Engineer: The target is a DUF4911 domain-containing protein from Carboxydocella: MAKRYRGQGGVSTVRPGGHPEEVFLKIKIAPGCIRYLKNILEGYEHLAFMVPLNGREGIVALHTTSSLKNNLIAVLENLPFPVVFLYD

The starting nanobody, numbered sequentially, is: QVQLVESGGGLVRPGGSLRLSCAASGSSFYPSLMGWYRQAPGKQRELVARITLSGSTDYADSVKGRFTISRDNAKNAVYLQMNSLKPEDTAVYYCNARKSVRSPTDYWGQGTQVTVSS

A model of the two together, with the target as the first chain:
């Protein structure tokens, strides 16, 4: 066991002084709302970027950081259309 | 489909405490809103407390300062810590989950009885 970043065979902790822990949310929205959501997120500096997973079904991944995750969820909860938070 | 399972109800003396738990199972999503309603005999069901996925809370005035709602998003579970219980808190307590804040789709538990009595 040479470094504190290695647990019992894998990476297990956030590294000090490194970049933020990257996370994502998987969500479902009406397909017609995808462009609108993308434009909203682009108005927030560094909050998230969107990757479509299934555009026909309105399923997208929103990539963010662990420190911004709750802020992102709060923004999504206040949008003028339904947002469903899916399991990863 | 989504099923809500409540626990933690019972009989307690005035001034006592109870902790209610509710877990959602069979769900492919994290409910955006989870909460507790209560219904006393002959009365309408009323909001007690609710909490969003991001952690925002809302309480009925009659329970503010005495009840605390919390949730564990990894377990899709919601909890109600009830302190300083009064006889007027006697009711059936129902767990509620909403798929999305802007959606009309609600899910309800079967209820758990809370009785506050000498």
């Amino acid at each position: 066991m040479a470094k504190r970043y290695r647990g019992q065979g894998g990476v297990s902790t956030v590294r000090p002084g490194g970049h933020p822990e990257e996370v994502f949310l998987k969500i479902k929205i009406a397909p017609g709302c995808i462009r609108y959501l993308k434009n909203i997120l682009e108005g927030y500096e560094h909050l998230a970027f969107m990757v479509p997973l299934n555009g026909r079904e309105g399923i997208v991944a929103l990539h963010t950081t662990s420190s911004l995750k709750n802020n992102l969820i709060a923004v999504l909860e206040n949008l003028p259309f339904p947002v469903v938070f899916l399991y990863d | 489909q989504v099923q809500l399972v409540e626990s933690g109800g019972g009989l307690v003396r005035p001034g006592g405490s109870l902790r209610l738990s509710c877990a959602a199972s069979g769900s492919s999503f994290y409910p955006s809103l989870m909460g507790w309603y209560r219904q006393a005999p002959g009365k309408q069901r009323e909001l007690v407390a609710r909490i969003t996925l991001s952690g925002s809370t809302d309480y009925a005035d009659s329970v503010k300062g005495r009840f605390t709602i919390s949730r564990d998003n990894a377990k899709n579970a919601v909890y109600l810590q009830m302190n300083s219980l009064k006889p007027e808190d006697t009711a059936v307590y129902y767990c509620n989950a909403r798929k999305s804040v802007r959606s009309p789709t609600d899910y309800w538990g079967q209820g758990t009885q809370v009785t506050v009595s000498s």

Analyst: Every structure and every gain, loss or tie here is a computed estimate, not a measurement.

Engineer: In the binder's CDR1, S28 hydrogen-bonds backbone to backbone with target Y87, while S32 grazes target E77, V83 and F85. Is S28->M with S32->F expected to enhance or reduce affinity?

Analyst: It is expected to reduce it sharply, and no reliable pose emerges. Both mutations add bulk, so crowding is plausible, but neither can be singled out.

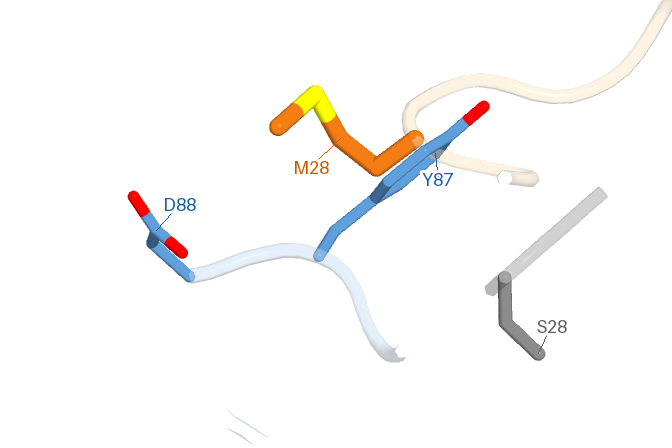
S28->M overlaid on the starting pose near target Y87 and D88, with the old side chain gray, the new orange and target residues blue. In every panel, a dashed line is a polar contact in that particular model; the text goes by what most predictions agree on, which may be fewer bonds.

Engineer: Binder F29 rests on target V84. R102, in CDR3, hydrogen-bonds to the target's L79 backbone and lies against P80, F81 and P82. Is binding impaired by F29->V with R102->K?

Analyst: No, it's predicted to be enhanced, making this the incumbent. V29 still covers V84, and K102 loses only P80. Binder Y30 gains contact with target G10 and V11, including a hydrogen bond to the G10 backbone. Perhaps the smaller neighbor lets Y30 settle, though the mutations aren't separated.

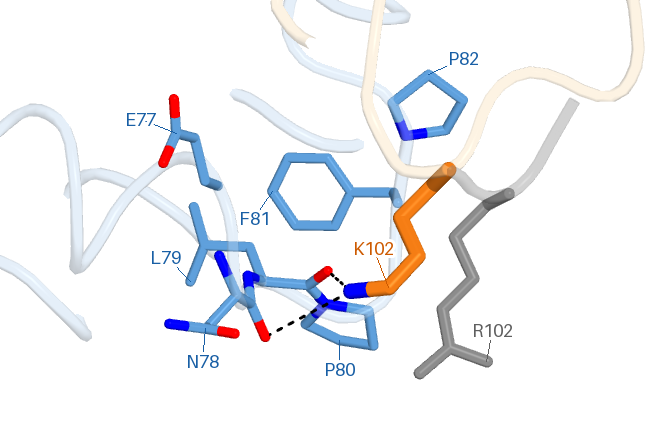
R102->K beside target residues E77 through P82.

Engineer: Binder S27 skims target Y87. S54, in CDR2, packs against target I73 and A74 and hydrogen-bonds to E77, with backbone bonds to N70 and E77. What happens with S27->D and S54->Q?

Analyst: Binding probably deteriorates badly. D27 merely brushes L86, and Q54 keeps only I73. Binder T52 loses its bond to E77 and Y30 loses G10, although S32 gains a bond to E77. Glutamine may be too long to sit against this helix.

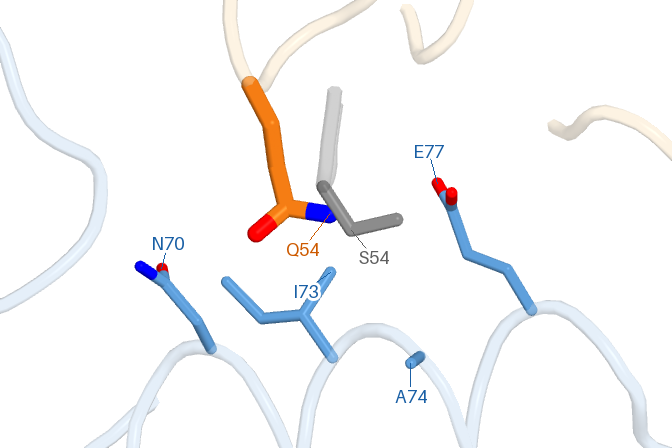
S54->Q with target N70, I73, A74 and E77.

Engineer: Binder S28 has its Y87 bond, and L53 touches target V11, I73 and F85, with a backbone bond to E77. Say whether S28->T with L53->I raises binding.

Analyst: It doesn't; predicted binding falls. The hydrogen bonds survive and binder V29 gains target L86, but I53 loses V11. Both newcomers branch near the backbone, and the contacts don't settle which is responsible.

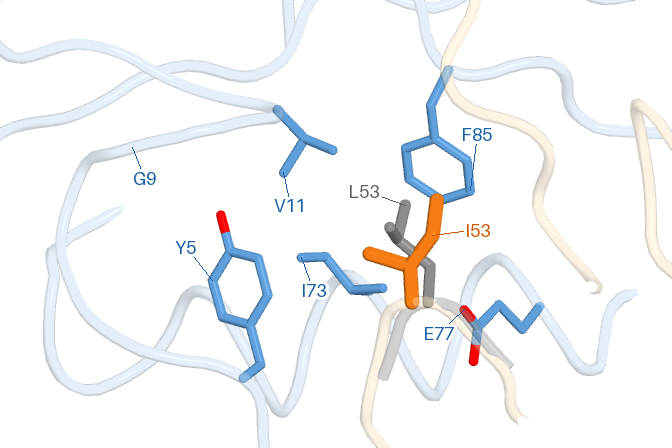
L53->I among target residues including V11, I73, E77 and F85.

Engineer: Does S28->G alone, at that same Y87 contact, bring stronger binding than the incumbent's?

Analyst: Yes, stronger binding is predicted, and G28 is carried forward. The backbone bond remains, so it needs no serine side chain. Glycine may ease the loop's conformation, but the unchanged contacts offer no explanation.

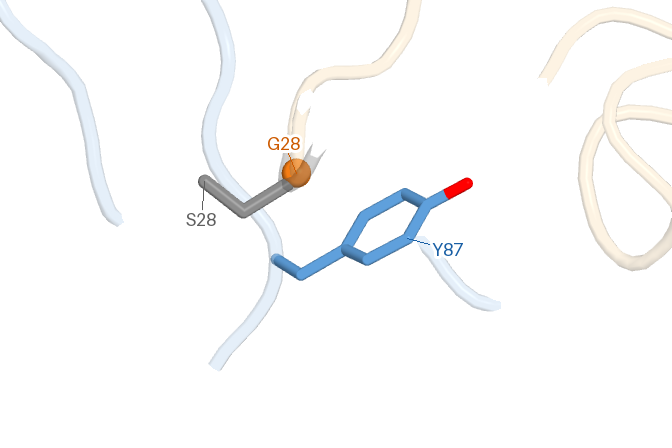
S28->G next to target Y87.

Engineer: Binder S32 lightly touches target E77, V83 and F85, while D106 in CDR3 has no lasting contact. Is S32->G with D106->Q expected to enhance or reduce affinity?

Analyst: To enhance it, and both join the incumbent. G32 only grazes E77, Q106 still makes no lasting contact, and binder S100 now packs against target V83. Extra room at 32 could help, as could removing a negative charge.

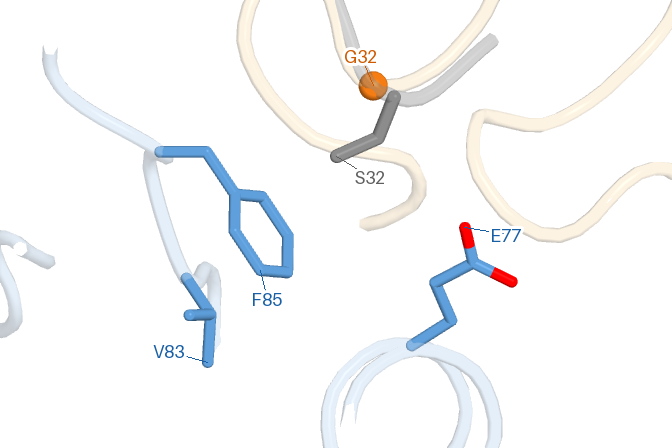
S32->G with target E77, V83 and F85.

Engineer: Binder Y30 lies against target V11, F85, L86 and Y87 and pairs its backbone with F85. S54 sits against the helix carrying E77. Is binding impaired by Y30->S with S54->W?

Analyst: Yes, severely in the prediction, with no dependable pose. Serine gives up a broad aromatic surface, while tryptophan probably crowds the helix. Either could suffice.

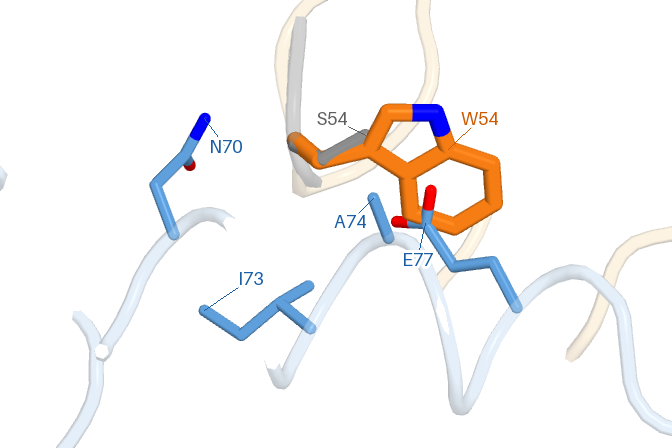
S54->W superimposed on the earlier pose, with target N70, I73, A74 and E77.

Engineer: Binder P31 has no stable contact, L53 touches target V11, I73 and F85, and K102 holds the L79 backbone, F81 and P82. What happens with P31->L, L53->I and K102->R?

Analyst: Binding probably improves, and all three are kept. R102 regains P80, I53 gives up V11, and L31 has no stable contact either. Binder V29 gains L86 and a backbone bond to Y87, and T52 packs against E77. Meanwhile G28 loses its Y87 bond, S100 its V83 bond, and K99 its packing on V84. Arginine's broad tip may suit the proline-rich loop, but credit is shared. L53->I also appeared in a losing design, so its own effect is unclear.

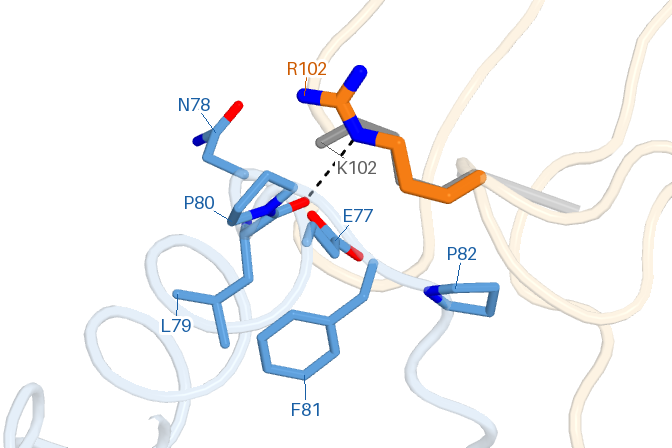
K102->R alongside target residues E77 through P82.

Engineer: Binder Y30 now spans target G10, V11 and F85 through Y87, and R102 covers L79 through P82. Say whether Y30->N with R102->L raises binding.

Analyst: It doesn't; predicted binding drops steeply, without a credible pose. Asparagine lacks the ring and leucine lacks a side-chain hydrogen-bond donor, so both ends of the interface may suffer.

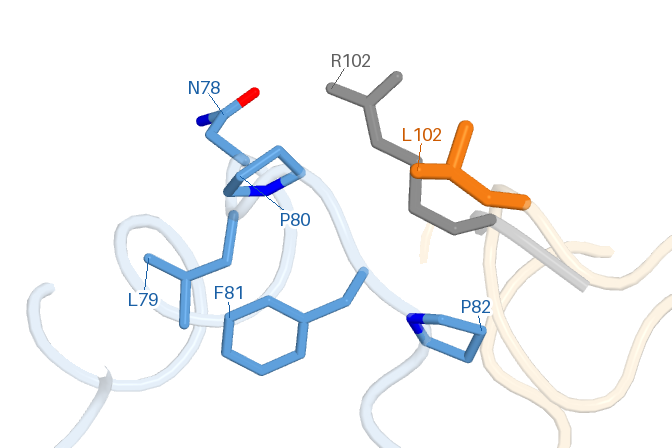
R102->L placed on the earlier pose beside target N78 through P82.

Engineer: Binder I53 packs against target I73 and F85, and K99 just reaches V84. Does I53->L with K99->E bring stronger binding than the incumbent's?

Analyst: No, modelled binding weakens. E99 packs against V84, but L53 loses I73 and binder Y30 loses its packing on G10. The looser fit or the charge reversal could be responsible.

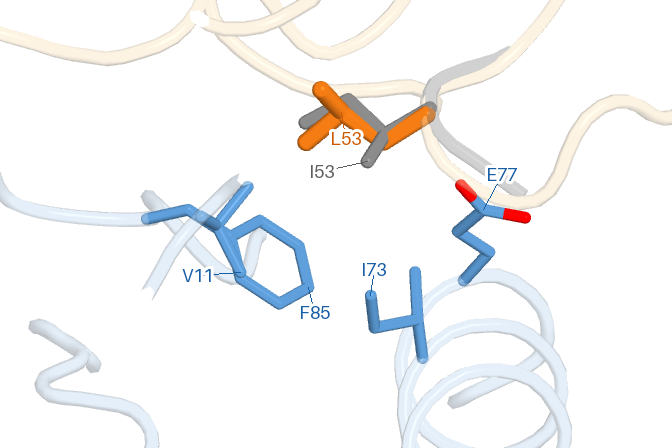
I53->L with target V11, I73, E77 and F85.

Engineer: Binder G32 grazes target E77, and S103 grazes P82. Is G32->V with S103->G expected to enhance or reduce affinity?

Analyst: To reduce it greatly. G103 still skims P82 and V32 packs against E77 and F85, but binder V29 loses L86 and V101 loses E77. Valine may wedge the surfaces apart, though G103 could also loosen CDR3.

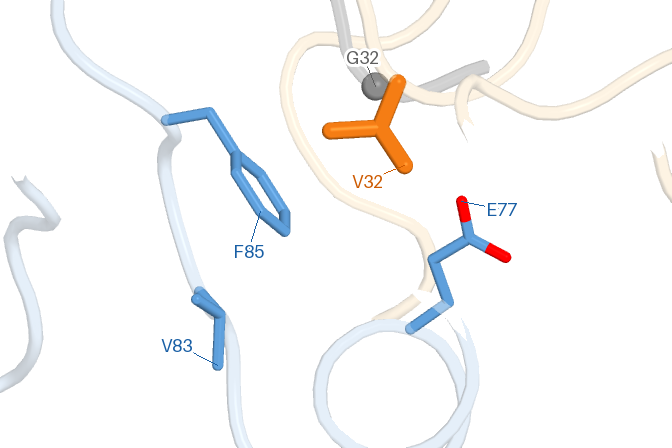
G32->V near target E77, V83 and F85.

Engineer: Binder S54 still contacts target N70, I73, A74 and E77. Is binding impaired by S54->K alone?

Analyst: Yes, heavily in the prediction, and no convincing pose remains. Lysine might seem a good partner for acidic E77, but this site apparently needs a short side chain. That also fits the glutamine and tryptophan designs.

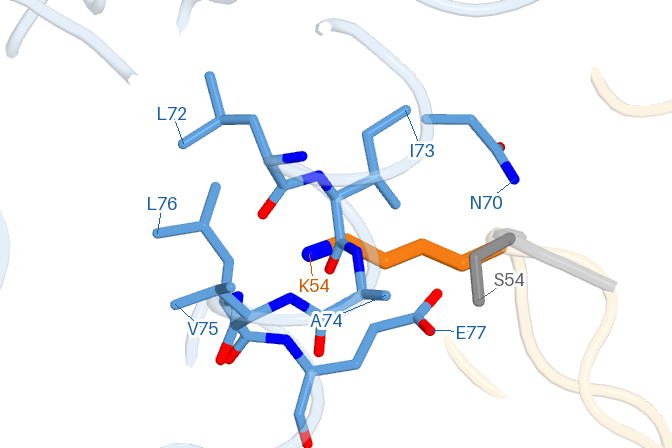
S54->K overlaid on the earlier pose, with target N70, I73, A74 and E77 among those drawn.

Engineer: Binder G28 now only brushes target Y87, while Y30 packs broadly and bonds to the G10 and F85 backbones. What happens with G28->Y and Y30->P?

Analyst: Binding probably deteriorates drastically, and the pose is uncertain. Proline has neither an aromatic ring nor a backbone NH for strand pairing. A tyrosine at 28 evidently doesn't compensate, and may do harm itself.

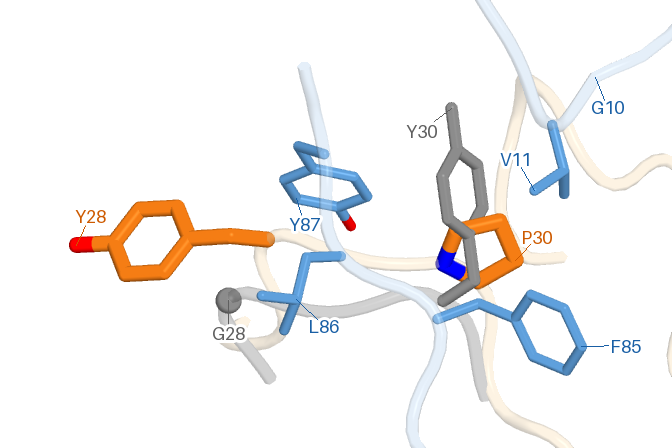
Y30->P and G28->Y on the earlier pose, with target G10, V11, F85, L86 and Y87.

Engineer: Binder V101 rests against target E77, and Y30 has those same contacts. Say whether Y30->N with V101->P raises binding.

Analyst: It doesn't; predicted binding is far lower, with no trustworthy pose. Losing the tyrosine is again a likely cause, although proline could distort CDR3.

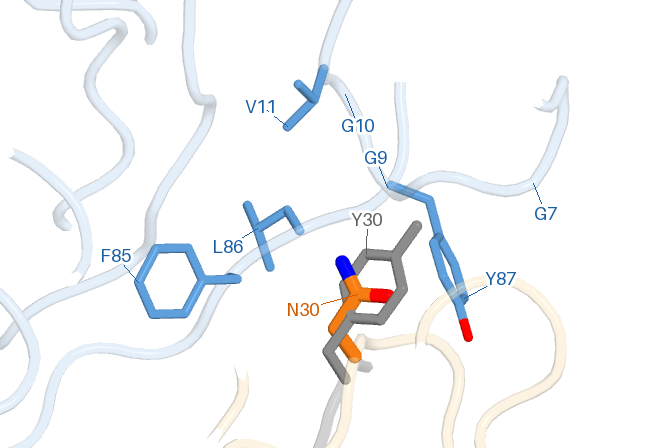
Y30->N among target residues including G10, V11, F85, L86 and Y87.

Engineer: Binder S54 meets the target helix, and R102 the L79 to P82 loop. Does S54->Y with R102->W bring stronger binding than the incumbent's?

Analyst: No, computed binding weakens greatly, with no settled pose. Tyrosine is probably too large at 54, which leaves tryptophan's own effect unknown.

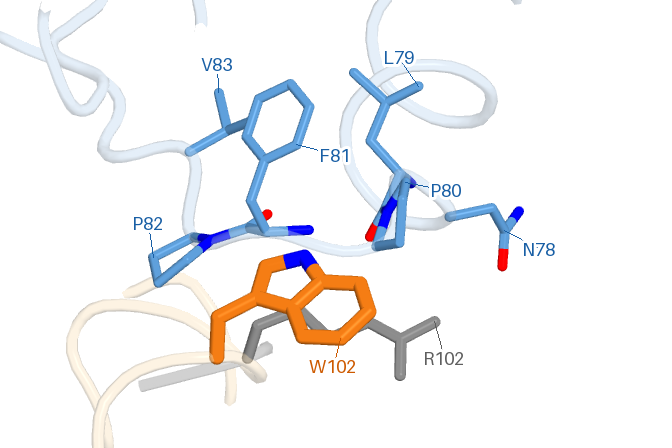
R102->W superimposed on the earlier pose beside target N78 through V83.

Engineer: Binder G32 sits just by target E77, and R102 bonds to the L79 backbone. Is G32->R with R102->Y expected to enhance or reduce affinity?

Analyst: To reduce it sharply, again without a reliable pose. Arginine probably overfills position 32 despite its complementary charge, and tyrosine may not reproduce the bond to L79.

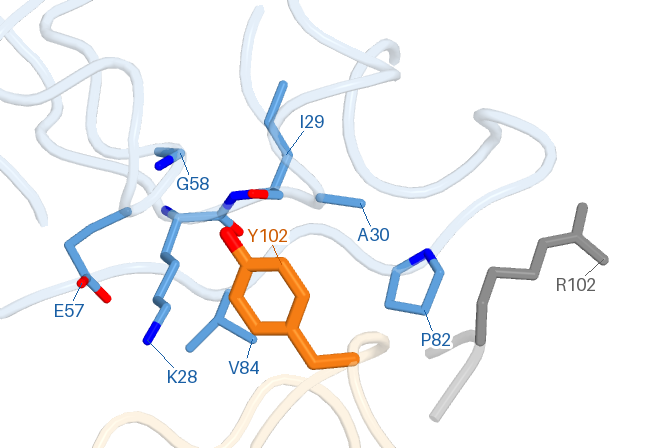
R102->Y placed on the earlier pose, with target residues including P82 and V84.

Engineer: Which design is best overall?

Analyst: The one carrying S28->G, F29->V, P31->L, S32->G, L53->I and D106->Q, with R102 restored. It has a confidently modelled interface and is predicted to bind far better than the start: QVQLVESGGGLVRPGGSLRLSCAASGSGVYLGLMGWYRQAPGKQRELVARITISGSTDYADSVKGRFTISRDNAKNAVYLQMNSLKPEDTAVYYCNARKSVRSPTQYWGQGTQVTVSS

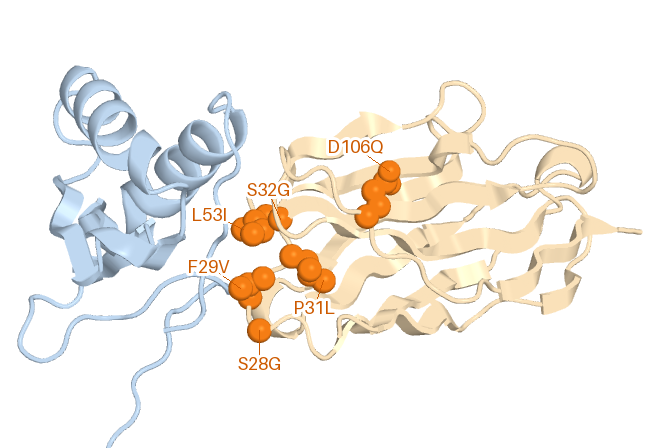
The final complex, with the target pale blue, the binder pale orange and side chains that differ from the start as orange spheres.

Engineer: What does this target want from a binder?

Analyst: The predictions favor three anchors. Along target V84 to Y87, they favor backbone pairing from binder V29 and Y30, with the tyrosine also reaching G10 and V11 and framework N76 bonding to Y87. At the target helix, they favor small hydroxyl residues at binder 52 and 54 bonding to E77, and an aliphatic residue at 53 against I73 and F85. At target L79 to P82, they favor a long, basic hydrogen-bond donor at binder 102, arginine or lysine, with S100 and V101 packing nearby.

They also favor glycine at binder 28, where it helps on its own, and little bulk at 32. Avoid enlarging 54, even to complement E77's charge. Replacing Y30, enlarging 32 and putting an uncharged residue at 102 also look unfavorable, though each appears only alongside another mutation.